# A nanobody against a cyanobacterial coiled coil

A tryptophan is the landmark of this site, a broad aromatic ring on a helical surface rich in lysines and glutamates. It belongs to the target, a coiled coil domain-containing protein from Cyanobacteriota, and the binder was a 119-residue nanobody. Every structure and outcome here comes from computational prediction rather than measurement.

Target sequence: MTLQNEKRQVYQDKVKAQLDKFNAQIDEMKAKANQAKADTALEYNNKLEEIYTKRDAAQAKLEELQKASEQAWGEMQVGFEKAWKELNTAFESAVAKLK

Starting nanobody: QVQLQESGGGLVQSGGSLRLSCAASRNINHFPEMGWYRQAPGNQRELVASINFVDITDYVDSVKGRFTISRDIAENTVYLQMNSLNPEDTAVYYCKGRDVEGDYIYDYWGKGTQVTVSS

Structure prediction before any mutation:
Amino acid sequence: MTLQNEKRQVYQDKVKAQLDKFNAQIDEMKAKANQAKADTALEYNNKLEEIYTKRDAAQAKLEELQKASEQAWGEMQVGFEKAWKELNTAFESAVAKLK
Amino acid sequence: QVQLQESGGGLVQSGGSLRLSCAASRNINHFPEMGWYRQAPGNQRELVASINFVDITDYVDSVKGRFTISRDIAENTVYLQMNSLNPEDTAVYYCKGRDVEGDYIYDYWGKGTQVTVSS
């Protein structure tokens, strides 16, 4: 049980670090959107709205994971991994469009 | 939808090393977990090593300290560095990717690459 709690904490810490990196990347994309011309800026902002929505969902799932009971932790982990994939997919789509 | 292609297998003498590569047709950041499995003749396919999207790894006991799983996101590739090989490591090695799409979990498998360790 104590060892299992340490493994869960390591996972949660690494996931949080990945989300912090994503937040920095989103800030860079926002800066590019602010400097883009009108047609490009609209597309940037549409992609950013999707990214913010998915980022907020992933952060909410991380908070659920951090508060989860031992019985619920595994189910919350799956939920977070789904939210993480959706965030990654949205970000990659935006990067592909904006480069 | 996802294609996985293994390479790097071959014949090697006991004590030798090989590095297996698994190239994915899509960005591997999408995959919560990827791994290497192996199957020797007459045996069931067994997990060798896995790595998740935050680079937490796991290994079967018989390869700990000898094998290292890693990934290169820029190359969409997962690696298995195999050192100190012995004949019991002889098997077909398969790359596996686990993906989540909607409410479903999908497993994708490569076609395998043969590793043969001579005594």

Numbering runs sequentially along each chain rather than by an antibody scheme. Each trial edited the running best, initially the starting nanobody, which had no reliable binding pose.

## The CDR1 and CDR3 loops

Trial 1 changed the binder's Asn27 to Arg and His30 to Asn in CDR1, and Asp99 to Glu in CDR3, none of which had assignable contacts. As modeled, binding appeared essentially unaffected. The pose remained uncertain, and the edits were dropped.

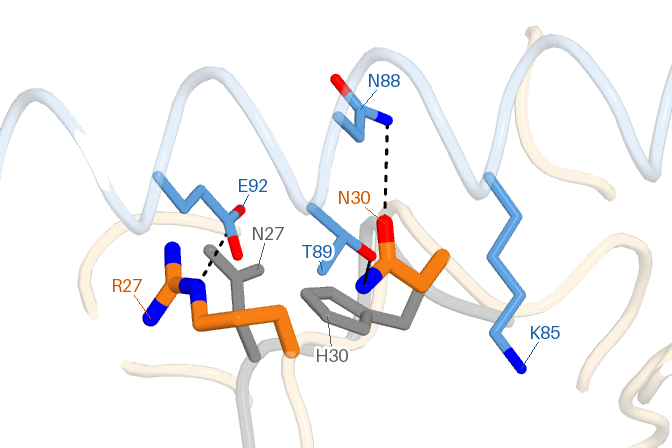
His30 to Asn and Asn27 to Arg with target Lys85, Asn88, Thr89 and Glu92, showing old side chains in gray, new ones in orange and target residues in blue. Throughout, dashed lines are the polar contacts of just the one model drawn; some don't hold up in repeat predictions, and the text doesn't count them.

Trial 2 changed Asn29 to Ser and Val100 to Ile, again without known contacts. The predicted change in binding was an increase, making this the running best. A definite pose emerged: Ile100 lay against target Glu81 and Lys82, its backbone hydrogen-bonded to Lys85, while Ser29 grazed Glu92. Isoleucine's extra carbon may have helped cover the hydrocarbon stems of those charged residues, though either edit could have been responsible.

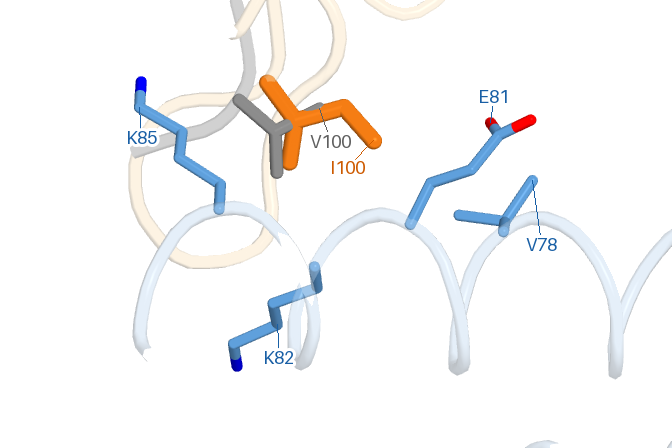
Val100 to Ile with target Val78, Glu81, Lys82 and Lys85.

## CDR2 and the surface around Tyr11

Trial 3 changed Ser29 to Thr, at the edge of target Glu92, and Phe53 to Ile, removing a CDR2 ring that rested on target Tyr11, Val15, Phe80, Glu81 and Trp84. Placed in the running best, the pair left predicted binding about where it was and was not kept. Ile53 still reached the three aromatics, so a ring seemed dispensable there. Thr29 brushed Trp84, Asn88 and Glu92, while binder His30 gained target Thr89 and the Gly102 backbone bonded to Lys82.

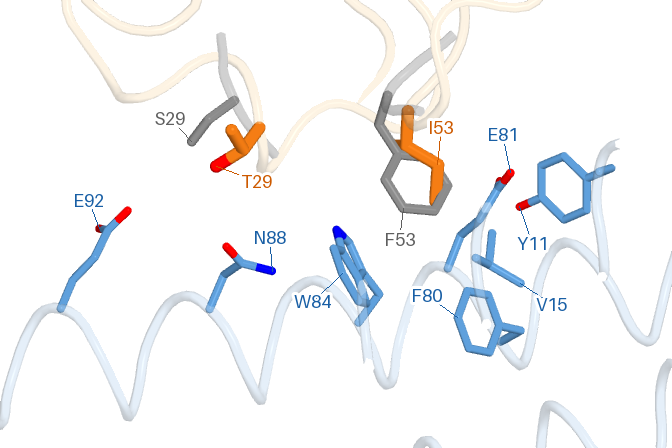
Phe53 to Ile and Ser29 to Thr with target Tyr11, Phe80, Trp84, Asn88 and Glu92.

Trial 4 changed Pro32 to Leu and Ile56 to Arg. The proline had sat against target Glu81, the isoleucine against Tyr11 and Lys14. The variant's modeled grip loosened sharply, and no credible pose remained. Arginine beside the target's Lys14 might have been repelled, although losing proline's rigidity could also have mattered.

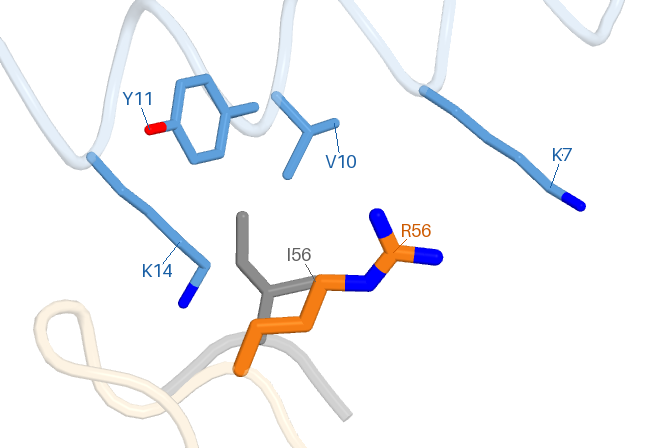
Ile56 to Arg with target Lys7, Val10, Tyr11 and Lys14.

Trial 5 changed Val54 to Trp, Glu101 to Asp and Asp103 to Tyr. Val54 had nestled against target Tyr11, Lys14 and Val15, Glu101 had skimmed Lys85, and Asp103 had formed a salt bridge with Lys82. In the model, these edits appeared to impair binding severely. The pose was lost, plausibly because tryptophan crowded a valine-sized space while tyrosine removed a charge pair.

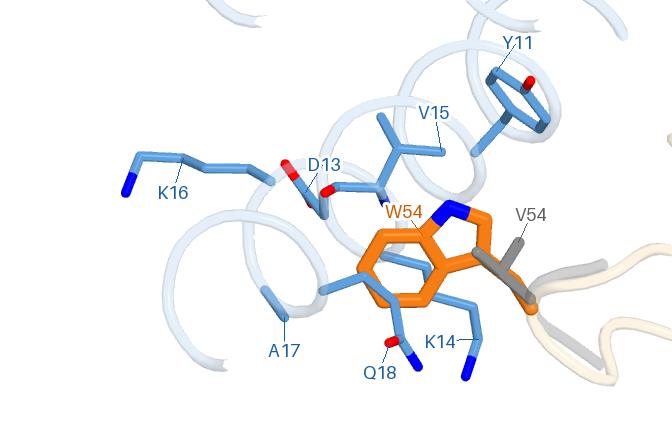
Val54 to Trp, laid onto the earlier pose, with target Tyr11, Lys14, Val15 and Gln18.

Trial 6 changed the same Val54 to Phe, and Asp99 to Ser, replacing the salt-bridge partner of target Lys85. The computed result was a large decrease in binding, with no dependable pose. Again a bulky ring at 54 had come with the loss of an acid, so the two possible costs could not be separated.

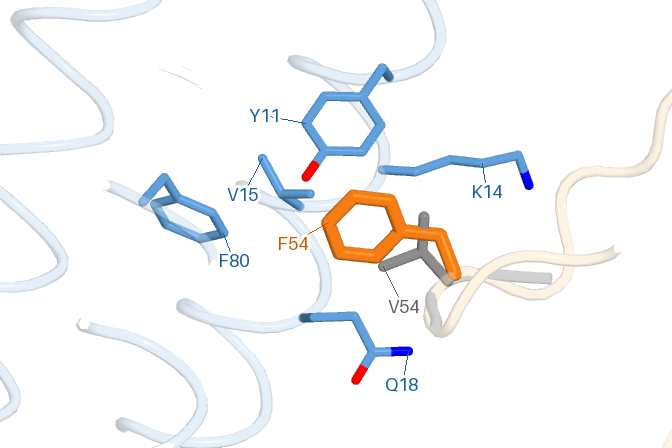
Val54 to Phe, laid onto the earlier pose, with target Tyr11, Lys14, Val15, Gln18 and Phe80.

Trial 7 changed Pro32 to Glu, next to target Glu81, and Ile56 to Thr, over Tyr11 and Lys14. Together they shifted predicted binding strongly for the worse, leaving the placement unresolved. Two neighboring glutamates would probably repel, and threonine offered the tyrosine less nonpolar surface.

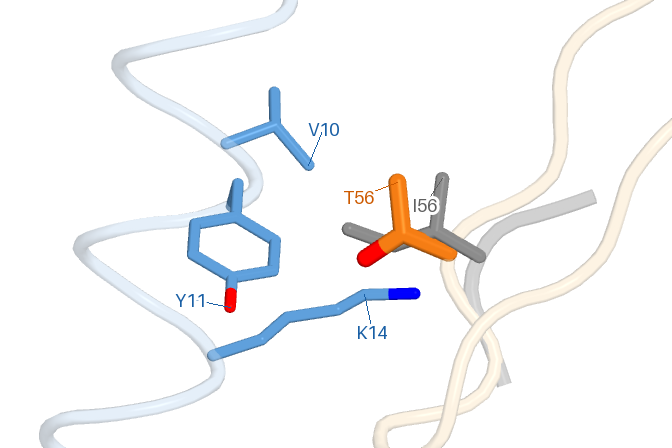
Ile56 to Thr with target Val10, Tyr11 and Lys14.

Trial 8 changed Asn27 to Thr, where the binder just reached target Glu92, and Ile56 to Leu, on Tyr11 and Lys14. The predicted grip neither tightened nor loosened appreciably, so the running best stood. Thr27 made no lasting contact, but Leu56 kept both partners and added Val10, and binder Asp58 paired with target Lys7. A similar-sized aliphatic residue apparently served at 56.

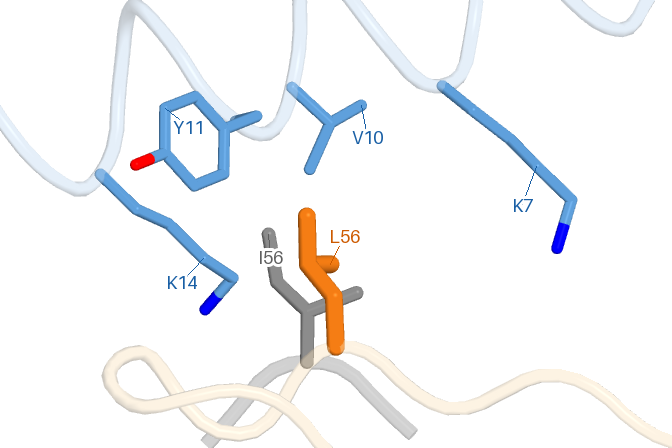
Ile56 to Leu with target Lys7, Val10, Tyr11 and Lys14.

## The charged stretch from Glu81 to Glu92

Trial 9 changed Pro32 to Ala, Ile56 to Leu and Ile100 to Arg. Pro32 had touched target Glu81, Ile56 had covered Tyr11 and Lys14, and Ile100 had met Glu81, Lys82 and Lys85. Modeled binding appeared greatly impaired, and the pose dissolved. Since Leu56 had been tolerated, suspicion fell on the other two edits, particularly an arginine placed near two target lysines.

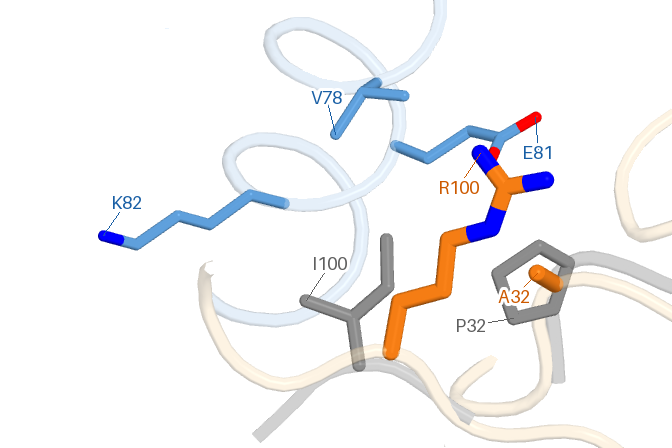
Ile100 to Arg and Pro32 to Ala with target Val78, Glu81 and Lys82.

Trial 10 changed Thr57 to Ala, at a position without steady contact, and Asp99 to Val, at the salt bridge to target Lys85. The predicted effect on binding was a decrease, and the binder no longer settled into a pose. The missing acid seemed the likelier cause, though Thr57 could have supported its own loop.

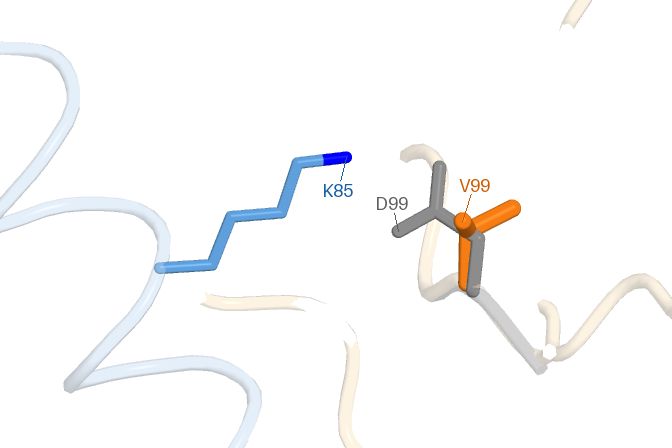
Asp99 to Val with target Lys85.

Trial 11 changed Ser29 to Asn, Gly102 to Tyr and Asp103 to Lys. Ser29 had lightly touched target Glu92, Gly102 had grazed Lys82, and Asp103 had paired with that lysine. Introduced into the running best, they moved predicted binding unfavorably, and no trustworthy pose survived. Reversing the charge opposite Lys82 was one plausible reason, and losing glycine's flexibility another.

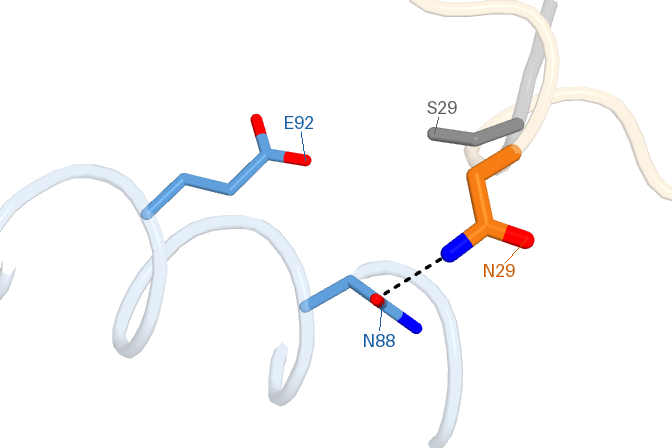
Ser29 to Asn with target Asn88 and Glu92.

Trial 12 changed His30 to Glu and Ile56 to Trp. The histidine had leaned on target Lys85, the isoleucine on Tyr11 and Lys14. The computed grip loosened greatly, and the pose became indeterminate. Tryptophan may have been too large, while the glutamate's contribution was unknown.

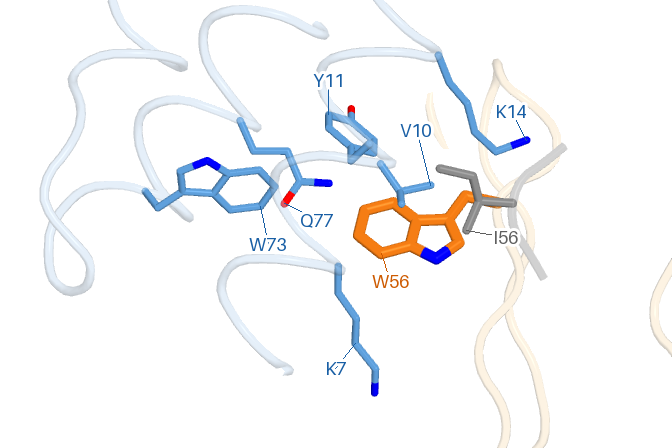
Ile56 to Trp with target Lys7, Val10, Tyr11, Lys14, Trp73 and Gln77.

Trial 13 changed Asn27 to Arg, at the fringe of target Glu92, and His30 to Asn, beside Lys85. The modeled pair appeared to enhance binding and entered the running best. Asn30 hydrogen-bonded to target Asn88 and Thr89, while Arg27 only brushed Glu92. Binder Ser29 gained hydrogen bonds to Asn88 and Glu92, and Gly102 one to Lys82, although Val54 slipped off Tyr11. This polar network probably explained the gain. Both edits had featured in trial 1, so their value seemed to depend on the surrounding sequence.

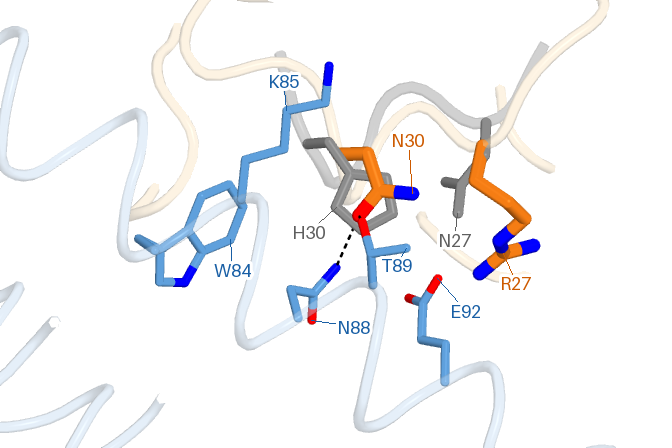
His30 to Asn and Asn27 to Arg with target Trp84, Lys85, Asn88, Thr89 and Glu92.

Trial 14 changed Ile100 to Val, Glu101 to Tyr and Asp103 to Tyr. These had supplied, respectively, packing on target Glu81 and Lys82 with a backbone bond to Lys85, a glancing contact with Lys85, and the Lys82 salt bridge. The predicted change in binding was a steep decrease. Val100 kept the backbone bond but lost the packing, Tyr101 merely skimmed Lys85, and Tyr103 found no steady partner. CDR3 had given up both side-chain holds on Lys82, a likely source of the loss.

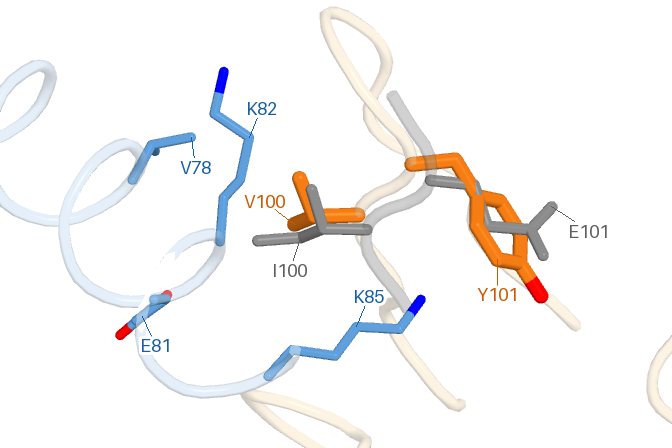
Ile100 to Val and Glu101 to Tyr with target Val78, Glu81, Lys82 and Lys85.

## The aromatic cluster and its polar rim

Trial 15 changed Arg27 to His, Asn30 to Arg and Phe53 to Tyr. Arg27 had grazed target Glu92, Asn30 had bonded to Asn88 and Thr89, and Phe53 had occupied the aromatic cluster of Tyr11, Phe80 and Trp84. In the running best, this set shifted predicted binding far downward, with no convincing pose. Arginine was probably too long to reproduce asparagine's bonds, and tyrosine's hydroxyl may have lacked room.

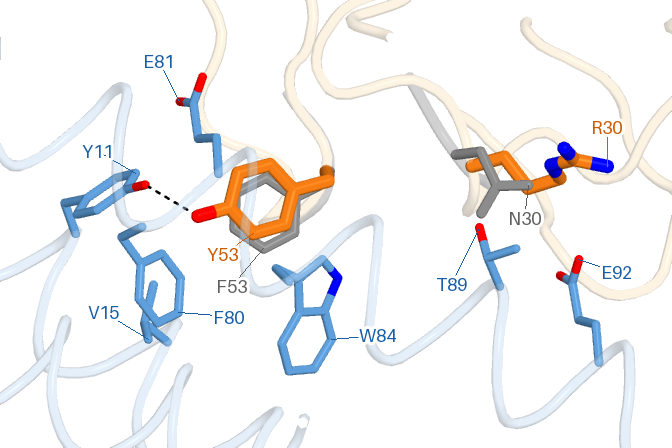
Phe53 to Tyr and Asn30 to Arg with target Tyr11, Phe80, Trp84, Thr89 and Glu92.

Trial 16 changed Pro32 to Arg, Asp58 to Glu and Arg98 to Thr. Only the proline had a steady contact, with target Glu81. The variant's predicted grip tightened, and it became the running best. Arg32 lay along Glu81 and formed a salt bridge with it, the most evident explanation, though not an isolated one. Glu58 just reached target Lys7 and Thr98 made no steady contact. Elsewhere, binder Asn30 gained packing on Lys85, and Ile56 lost a contact with Val10.

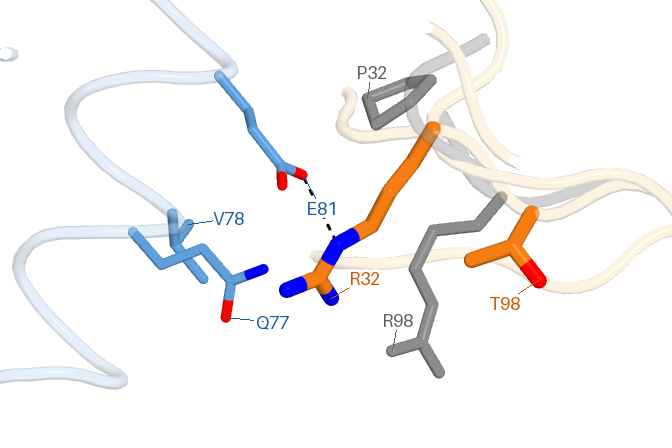
Pro32 to Arg and Arg98 to Thr with target Gln77, Val78 and Glu81.

Trial 17 changed Phe53 to Tyr, Val54 to Gln and Ile56 to Asp. Phe53 had filled the aromatic cluster, Val54 had met target Lys14, Val15 and Gln18, and Ile56 had covered Tyr11 and Lys14. The model suggested severely impaired binding and gave no secure pose. Making all three more polar at once probably undid CDR2's hydrophobic packing.

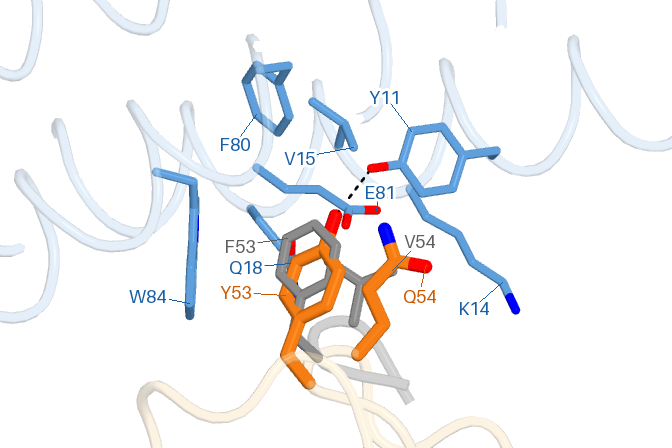
Phe53 to Tyr and Val54 to Gln with target Tyr11, Lys14, Val15, Gln18, Phe80 and Trp84.

Trial 18 changed Arg27 to Asn and Ser29 to Leu. By now Arg27 formed a salt bridge with target Glu92, and Ser29 hydrogen-bonded to Asn88 and Glu92. The computed change in binding was a decrease. Asn27 still touched and hydrogen-bonded to Glu92, but Leu29 only brushed Trp84 and Asn88, and binder Asn30 lost its bond to Thr89. A thinner polar network was the likely cost.

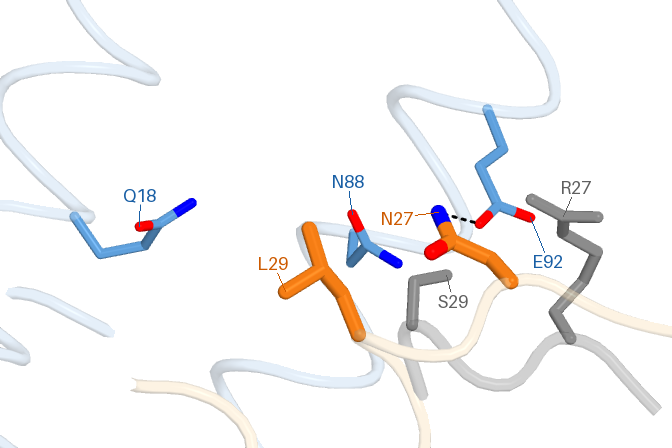
Ser29 to Leu and Arg27 to Asn with target Gln18, Asn88 and Glu92.

Trial 19 changed Phe53 to His, Asp99 to Glu and Ile105 to Pro. Phe53 had contacted the aromatic cluster plus target Val15 and Glu81, Asp99 had paired with Lys85, and Ile105 had grazed Val78. Placed in the running best, they shifted predicted binding favorably and were kept. His53 touched fewer residues, resting on Tyr11 and Trp84, but added a hydrogen bond to Tyr11. The longer Glu99 retained the salt bridge and also lay along Lys85, while Pro105 had no steady contact. Binder Val54 regained Tyr11 and Ile56 regained Val10, though Ile100 left Glu81. Either His53 or Glu99 could plausibly account for the improvement.

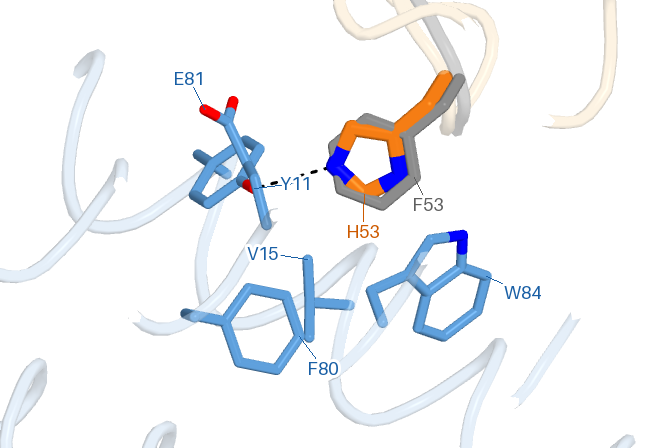
Phe53 to His with target Tyr11, Val15, Phe80, Glu81 and Trp84.

## The whole interface

The best design overall carried the edits of trials 2, 13, 16 and 19. It had a confident modeled interface and was predicted to bind far better than the start.

Final nanobody: QVQLQESGGGLVQSGGSLRLSCAASRRISNFREMGWYRQAPGNQRELVASINHVDITEYVDSVKGRFTISRDIAENTVYLQMNSLNPEDTAVYYCKGTEIEGDYPYDYWGKGTQVTVSS

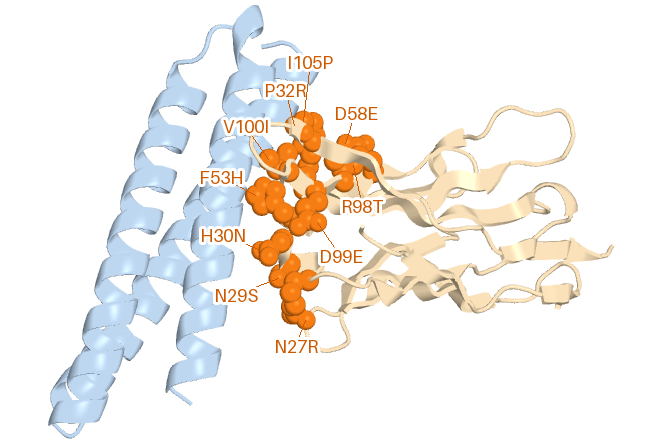
The final complex, with the target pale blue, the binder pale orange and the side chains that differ from the start as orange spheres.

The predictions favored a compact hydrophobic contact ringed by complementary charges, although every trial combined edits and individual preferences remain inferences. In CDR2, that meant histidine at 53 against target Tyr11 and Trp84, a small valine at 54 among Tyr11, Lys14, Val15 and Gln18, and isoleucine or leucine at 56 over Val10, Tyr11 and Lys14.

In CDR1, they favored arginines at 27 and 32 opposite target Glu92 and Glu81, with small hydrogen-bonding residues, Ser29 and Asn30, serving Asn88, Thr89 and Glu92. The target's Lys7, Lys85 and Lys82 were answered by the binder's Glu58, Glu99 and Asp103, while Ile100 packed against Lys82 and bonded to Lys85 through its backbone.

The combinations to avoid, on these predictions, were those that put bulky aromatics at 54 or 56, tyrosine at 53, polar or charged residues at 56 or a like charge opposite a charged target residue, and those that removed the acid at 99 or 103.